User: How does this nanobody sit on its target, bacterial molybdopterin-guanine dinucleotide biosynthesis protein A?

Target: MHRIIEIKPLENFKVWLKFSDGVEGTIDLSDIAGKGVFASFNDPKYFHAVFIDPATHTLAWPGGIDLCPDSLYTEITGVEIHSQLTHA

Starting design: QWQLVESGGGLVQAGGSLRLSCTASGFTFSKYNFGWYRQTAGNEREWVAFISNDGSAFYADSVKGRFTISRDNAKNTVYLQMNSLKPEDTAVYYCATHSTNEDLKNSWGQGTPVTVSS

This is the structural model for those sequences.
């Protein structure tokens, strides 16, 4: 499992991430921001409260929202592995 | 080294109040965000409250209006003021740093137990 070791919240619903293997990149969350459970992302103070969950090493926000590291890794690298996981 | 120590838990009657403290040891307490969580036996930890380094606070719906998170940067301490306590607030309460870098040891303290009796 890919482990997140550093993050930086950016403007316009973007987050920069670095993984333990040295892979790094920026993800764009604008397609989910403000929708459903992600409605709070429209508050910049909430969005910028993102952290690395200390137990799971996931990208997480207060209140239990988290994003899967493996999906984020695939998005950053652009590599979809034939392992049953789907990446857009 | 960063350490988090929770205190202030105990036994209290329903409708009562307690104030929990979380004292951090480290360089620059004022730069970090903090959260309070609680856990009952056999369940996952539940987020309760969050405070940012600029003092902005967020609460779970179940505690909104009853609990207040605050911080005292001079004392390196985060507080959770719990008012109008209910039996369902019975749990072990934990604080945690909300870090953007694993260089800090993001550990939970040992927790402080709170029991609210009817």
């Amino acid at each position: 499992m890919h482990r997140i070791i550093e993050i930086k919240p950016l403007e316009n619903f973007k987050v920069w991430l670095k993984f333990s293997d040295g892979v790094e990149g920026t993800i764009d969350l604008s397609d989910i921001a403000g929708k459903g459970v992600f409605a709070s992302f429209n508050d910049p103070k909430y969005f910028h409260a993102v952290f690395i969950d200390p137990a799971t090493h996931t990208l997480a926000w207060p209140g239990g929202i988290d994003l899967c590291p493996d999906s984020l890794y695939t998005e950053i690298t652009g590599v979809e592995i034939h392992s049953q996981l789907t990446h857009a | 080294q960063w350490q988090l120590v929770e205190s202030g838990g105990g036994l209290v009657q329903a409708g009562g109040s307690l104030r929990l403290s979380c004292t951090a040891s480290g360089f620059t307490f004022s730069k970090y965000n903090f959260g309070w969580y609680r856990q009952t036996a056999g369940n996952e930890r539940e987020w309760v409250a969050f405070i940012s380094n600029d003092g902005s606070a967020f609460y779970a719906d179940s505690v909104k209006g009853r609990f207040t998170i605050s911080r005292d940067n001079a004392k390196n301490t985060v507080y959770l003021q719990m008012n109008s306590l209910k039996p369902e607030d019975t749990a072990v309460y934990y604080c945690a740093t909300h870090s953007t870098n694993e260089d800090l040891k993001n550990s939970w303290g040992q927790g402080t137990p709170v029991t609210v009796s009817s």

Model: All structures and outcomes here come from computation, not experiment. Numbering is sequential along each chain, and residues are the binder's unless marked as the target's.

In CDR3, S99, T100 and E102 form backbone-to-backbone hydrogen bonds with target I52, I7 and I5, respectively, and E102 makes a salt bridge to target R3. H98 lies against target F51, while N106 and framework W108 meet target P54. In CDR2, F50 covers target A49 and P62, and F58 rests on target K45 and Y46. Framework W47 touches target P62 and G63. Each mutant is built on and compared with the reference, the best design so far.

User: How does S56Q/S99F change affinity?

Model: It probably lowers it, so the starting design stays the reference. S56 only grazes target K45, while S99 pairs with the backbone of target I52. The mutant has no reliable pose, so the cause is unclear.

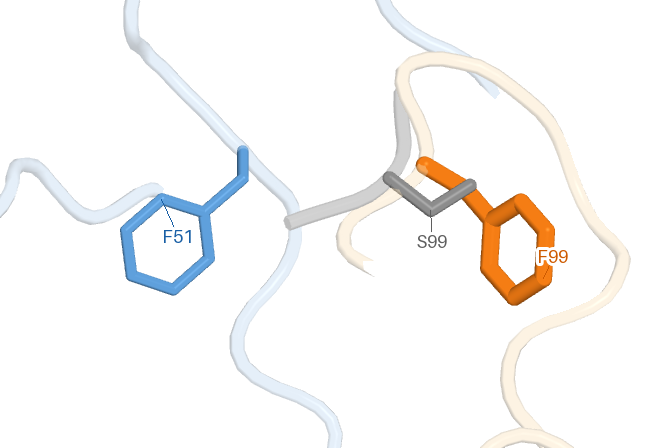
S99F is shown near target F51, with the old side chain gray, the new one orange and the target blue. Each close-up shows one of several predicted models, with close polar atoms joined by dashes; the discussion ignores those that don't recur across predictions.

User: What's the effect of N33H on binding?

Model: Positive, by a large predicted margin, and this becomes the reference. N33 in CDR1 has no steady contact, whereas histidine lies against target A49 and hydrogen-bonds to the backbone of target V50. F50 also gains target F51, and F58 gains target A49 and P62. A ring that can both pack and hydrogen-bond seems to seat its neighbours better.

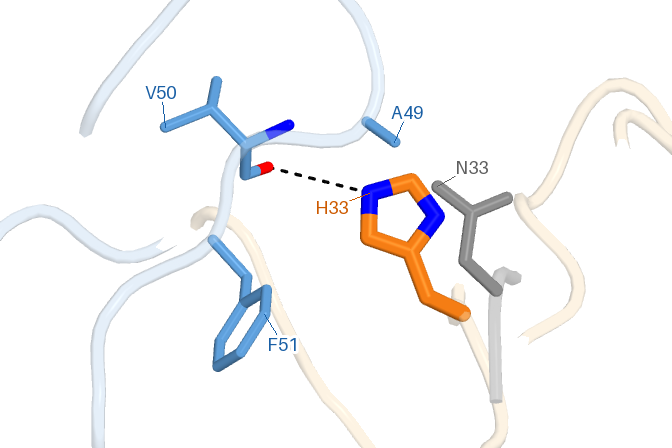
N33H is shown with target A49, V50 and F51.

User: Should F50L/E102D be considered a gain-of-binding mutant?

Model: No, predicted binding is about level, and the reference stands. Leucine keeps target F51 and P62 but loses target A49, whose backbone now bonds to H33. Aspartate preserves the salt bridge and the contacts with target I5. Retaining each side chain's character may explain the tolerance.

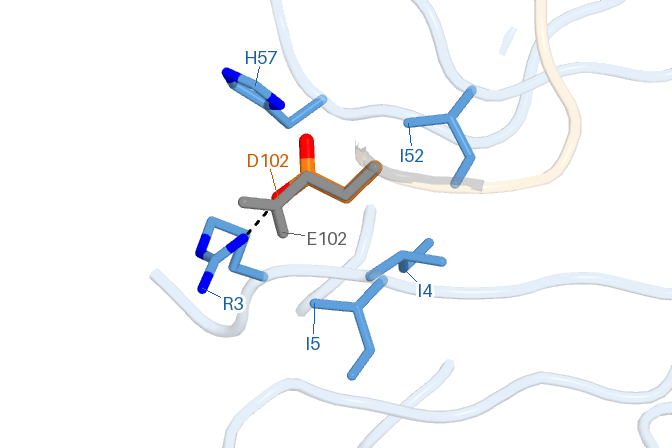
E102D is shown with target R3 and I5.

User: Is the binder worse than the reference after T100V/E102M?

Model: No, it is predicted to bind about the same, and neither change is kept. Valine, shaped like threonine, holds target I7 as before. Methionine trades the salt bridge for packing against target I52, P54 and H57, and N101 settles against target E6. The gains and loss may cancel.

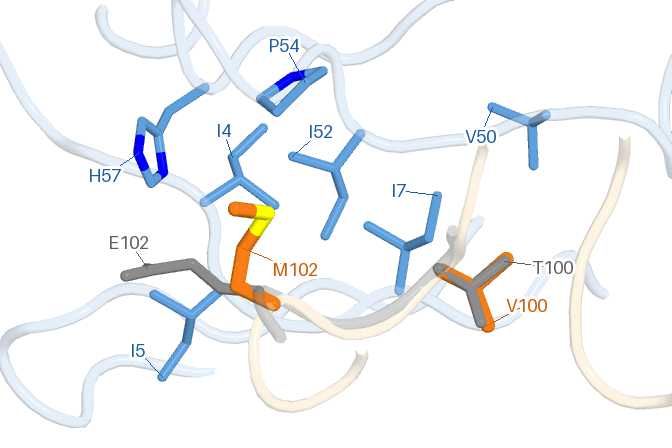
T100V/E102M is shown with target I5, I7, I52, P54 and H57.

User: Is F50M expected to keep, gain or lose binding?

Model: It is expected to lose binding, so F50 stays. Methionine touches the same target A49, F51 and P62, so the contacts don't explain it. Since leucine appears tolerated, methionine's greater flexibility may be the cost.

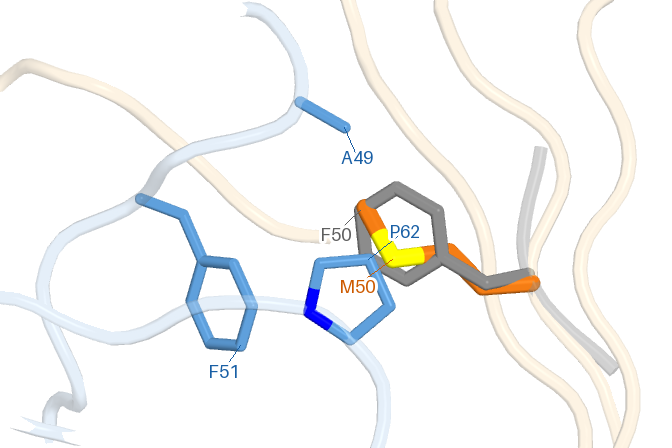
F50M is shown with target A49, F51 and P62.

User: What does F50I/S107F do to affinity?

Model: Predicted affinity falls sharply, and both changes are dropped. The mutant cannot be placed with confidence. F50 sits in the interface while S107 in CDR3 has no steady contact, so isoleucine's branching near the backbone is a suspect, though it isn't tested alone.

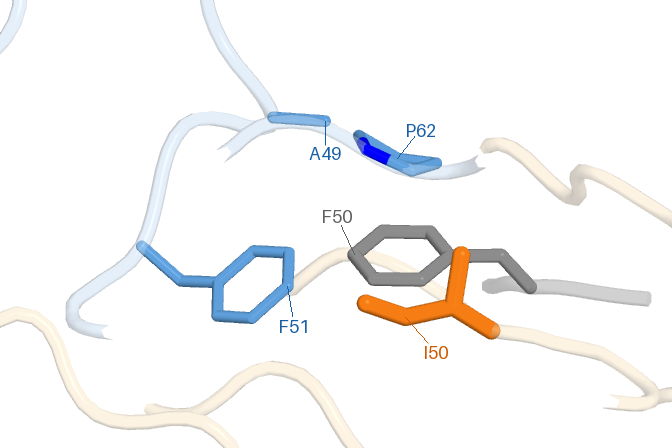
F50I is shown with target A49, F51 and P62.

User: What's the effect of E102I/L104I?

Model: Neutral, as modelled, so the reference holds. I102 exchanges the salt bridge for contact with target I52, P54 and H57, much as methionine does. Position 104 has no steady contact either way, and F58 loses target A49.

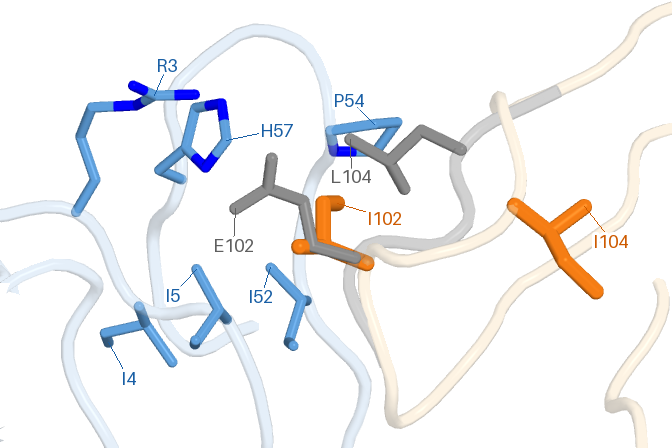
E102I/L104I is shown with target R3, I5, I52, P54 and H57.

User: Does S99L/T100R/N101W/E102L count as gaining binding?

Model: No, it shows a large predicted loss and is discarded. It rewrites the CDR3 stretch that pairs with target I52, I7 and I5, and no dependable pose emerges. Added bulk may obstruct that pairing, but no single change can be blamed.

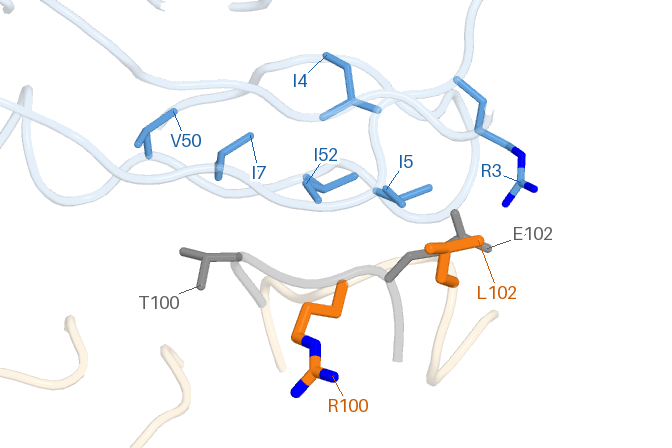
T100R and E102L are laid onto the earlier design's pose, near target R3, I5 and I7.

User: Is H98F/S107W a worse binder than the reference?

Model: No, it is predicted to bind better and becomes the reference. F98 keeps histidine's contact with target F51 and adds target P54, although F50 loses target A49. Like serine, W107 makes no steady contact. A nonpolar ring plausibly suits the target's phenylalanine and proline, but the two changes aren't separated.

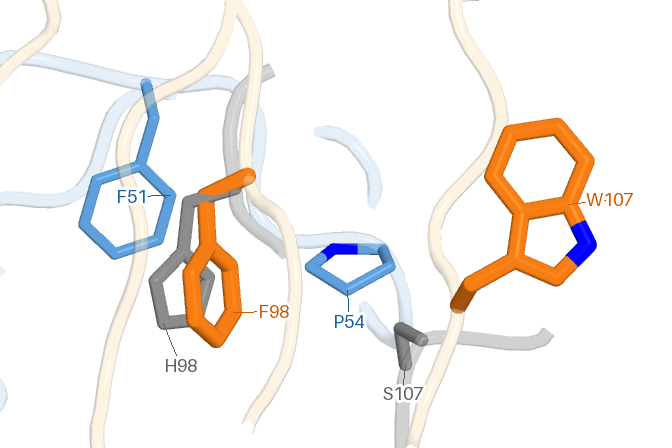
H98F/S107W is shown with target F51 and P54.

User: Would F98Y keep, gain or lose binding?

Model: It is predicted to lose binding, so F98 remains. Tyrosine keeps target F51 but gives up target P54, and packing against target A49 passes from H33 to F50. The added hydroxyl may fit this nonpolar patch poorly.

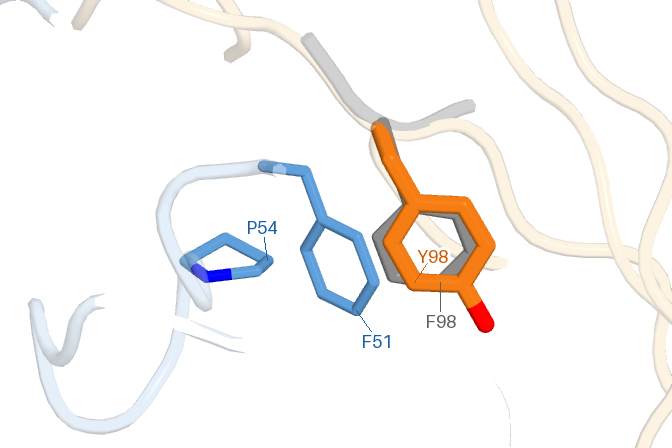
F98Y is shown with target F51 and P54.

User: How does F98Y/E102A change affinity?

Model: It lowers predicted affinity, and neither change is kept. Y98 again misses target P54. Alanine loses the salt bridge but keeps the backbone bond and packing with target I5. F98Y alone also does worse, so alanine need not be responsible.

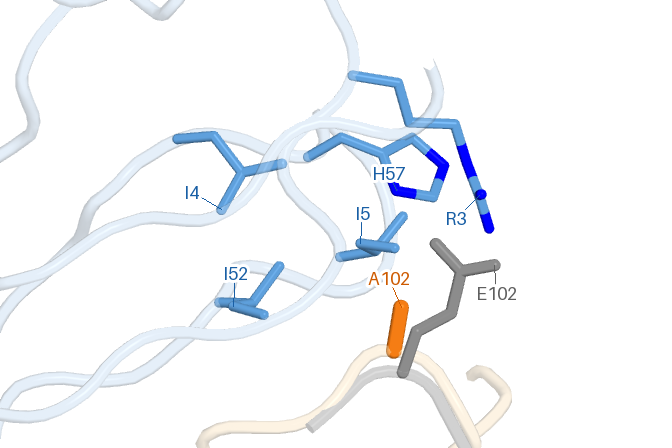
E102A is shown with target R3 and I5.

User: Briefly, what's the effect of S56E/E102L?

Model: Negative, by prediction, leaving the reference unchanged. S56 now rests against target K45, and glutamate adds a salt bridge there. Leucine swaps the bridge to target R3 for packing with target I52, P54 and H57. These contacts don't account for the decline.

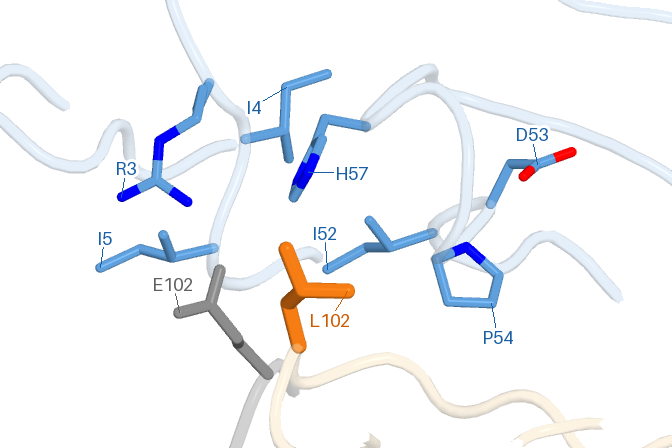
E102L is shown with target R3, I5, I52, P54 and H57.

User: Is E102Y a gain-of-binding mutant?

Model: No, modelled binding weakens, and it is dropped. Tyrosine keeps target I5 and both touches and hydrogen-bonds to target H57, but loses the salt bridge. The M102 and I102 mutants lose that bridge without evident harm, so the ring's bulk may be the problem.

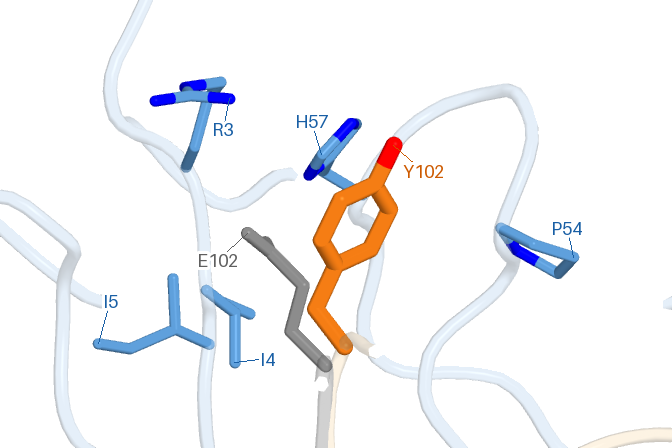
E102Y is shown with target R3, I5 and H57.

User: Does N53I/N101S/E102A/D103S bind worse than the reference?

Model: No, it is expected to bind better, and all four changes enter the reference. Where N101 only brushes the target, serine hydrogen-bonds to target E6. A102 keeps target I5 without the salt bridge, and H33 gains a bond to the backbone of target A49. Positions 53 and 103 have no steady contact before or after. Smaller CDR3 side chains may help the loop settle, but the credit belongs to the group.

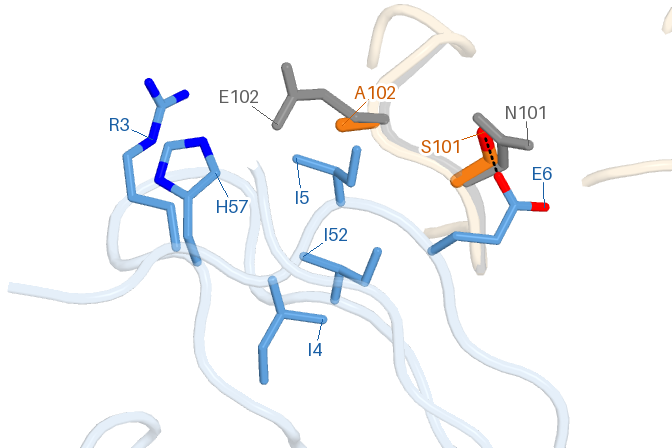
N101S and E102A are shown with target R3, I5 and E6.

User: Should F50Y/F58S keep, gain or lose binding?

Model: A large loss is predicted, so both phenylalanines stay. In the reference, F50 covers target F51 and P62, and F58 spans target K45, Y46, A49 and P62. The mutant's placement is uncertain, but removing one ring and making the other more polar could undermine that packing.

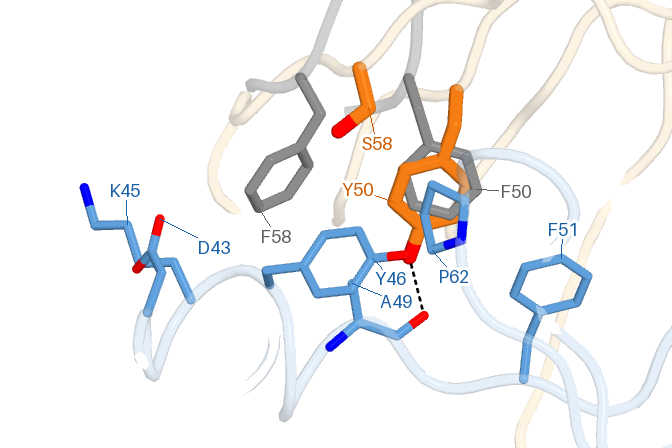
F50Y/F58S is shown with target K45, Y46, A49, F51 and P62.

User: How does affinity respond to F58Y/F98L?

Model: Computed affinity drops steeply, and the reference stands. L98 retains target F51 and P54, but Y58 loses target K45 and A49. H33 loses its bonds to the target backbone and its contact with target F51. Framework Y37 now bonds to target D53, and W108 meets target P54 and A55. This suggests a shifted binder, which either change could cause.

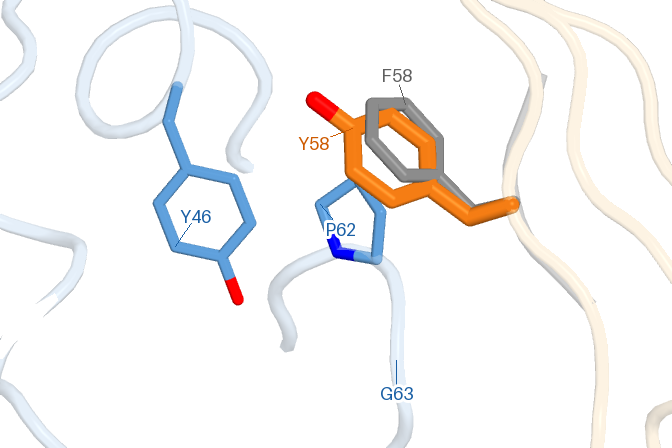
F58Y is shown with target Y46, P62 and G63, the old binder laid onto the new pose.

User: What's the effect of S99D/T100V?

Model: Negative, and strongly so in the prediction, so neither is kept. The backbone bonds to target I52 and I7 persist, and only S52's contact with target A49 disappears, which hardly explains the size. Since T100V appears tolerated earlier, a charge at 99 is the likelier cause.

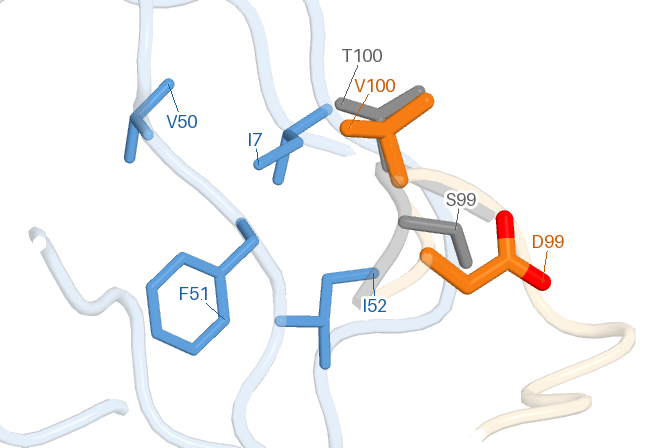
S99D/T100V is shown with target I7, V50, F51 and I52.

User: Should F50Y/F58M/S99T/T100V be considered a gain in binding?

Model: No, predicted binding is far weaker, and it is set aside. It alters both the rings around target P62 and the stretch paired with target I52 and I7. Without a trustworthy pose, the new contacts are unknown.

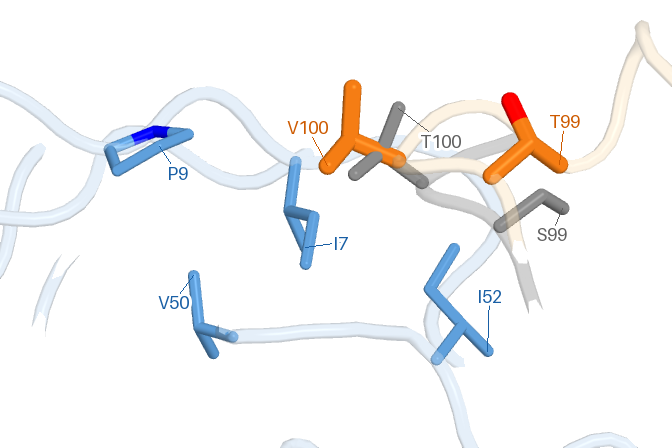
S99T and T100V are shown with target I7, P9, V50 and I52.

User: Is the binder worse after T100D/A102M?

Model: Yes, it is predicted to bind far worse, and the reference stays. D100 keeps target I7, and M102 keeps target I5 while adding target H57. However, H33 loses target F51 and its bond to target A49, and S52 also loses target A49. Methionine appears tolerated earlier, so placing a charge against nonpolar target I7 is the more plausible cost.

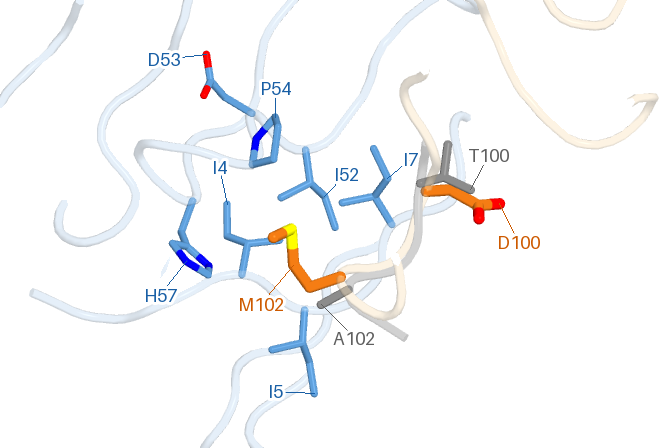
T100D/A102M is shown with target I5, I7 and H57.

User: Which design is best overall?

Model: The one carrying N33H/N53I/H98F/N101S/E102A/D103S/S107W. It is predicted to bind far better than the start, with a confidently modelled interface.

Its sequence: QWQLVESGGGLVQAGGSLRLSCTASGFTFSKYHFGWYRQTAGNEREWVAFISIDGSAFYADSVKGRFTISRDNAKNTVYLQMNSLKPEDTAVYYCATFSTSASLKNWWGQGTPVTVSS

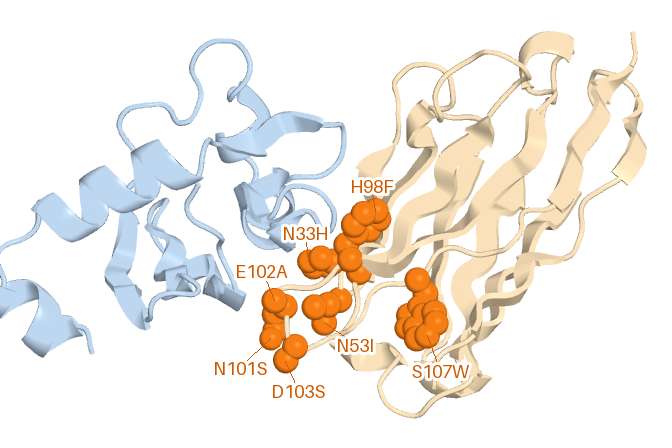
The whole final complex shows the target in pale blue, the binder in pale orange and side chains differing from the start as orange spheres.

User: What does this target want from a binder?

Model: The predictions favor nonpolar packing beside hydrogen bonds to the target's backbone. Histidine at 33, bonding to target A49 and V50, is the clearest single gain. Phenylalanines at 50, 58 and 98, together with W47, cover the surface around target Y46, F51, P54 and P62, and leucine appears acceptable at 50.

Along CDR3, they favor small, uncharged side chains: S99, T100 and A102 pair with the backbones of target I52, I7 and I5, while S101 reaches target E6. The salt bridge to target R3 appears dispensable. I53, S103 and W107 arrive with improved mutants but have no demonstrated role.

They disfavor methionine at 50 and tyrosine at 98 or 102. Less certainly, because those changes come in groups, they also argue against aspartate at 99 or 100, bulk at 99, isoleucine or tyrosine at 50, and replacing F58. Extra contacts alone are a poor guide, especially when H33 loses its hold on the target backbone.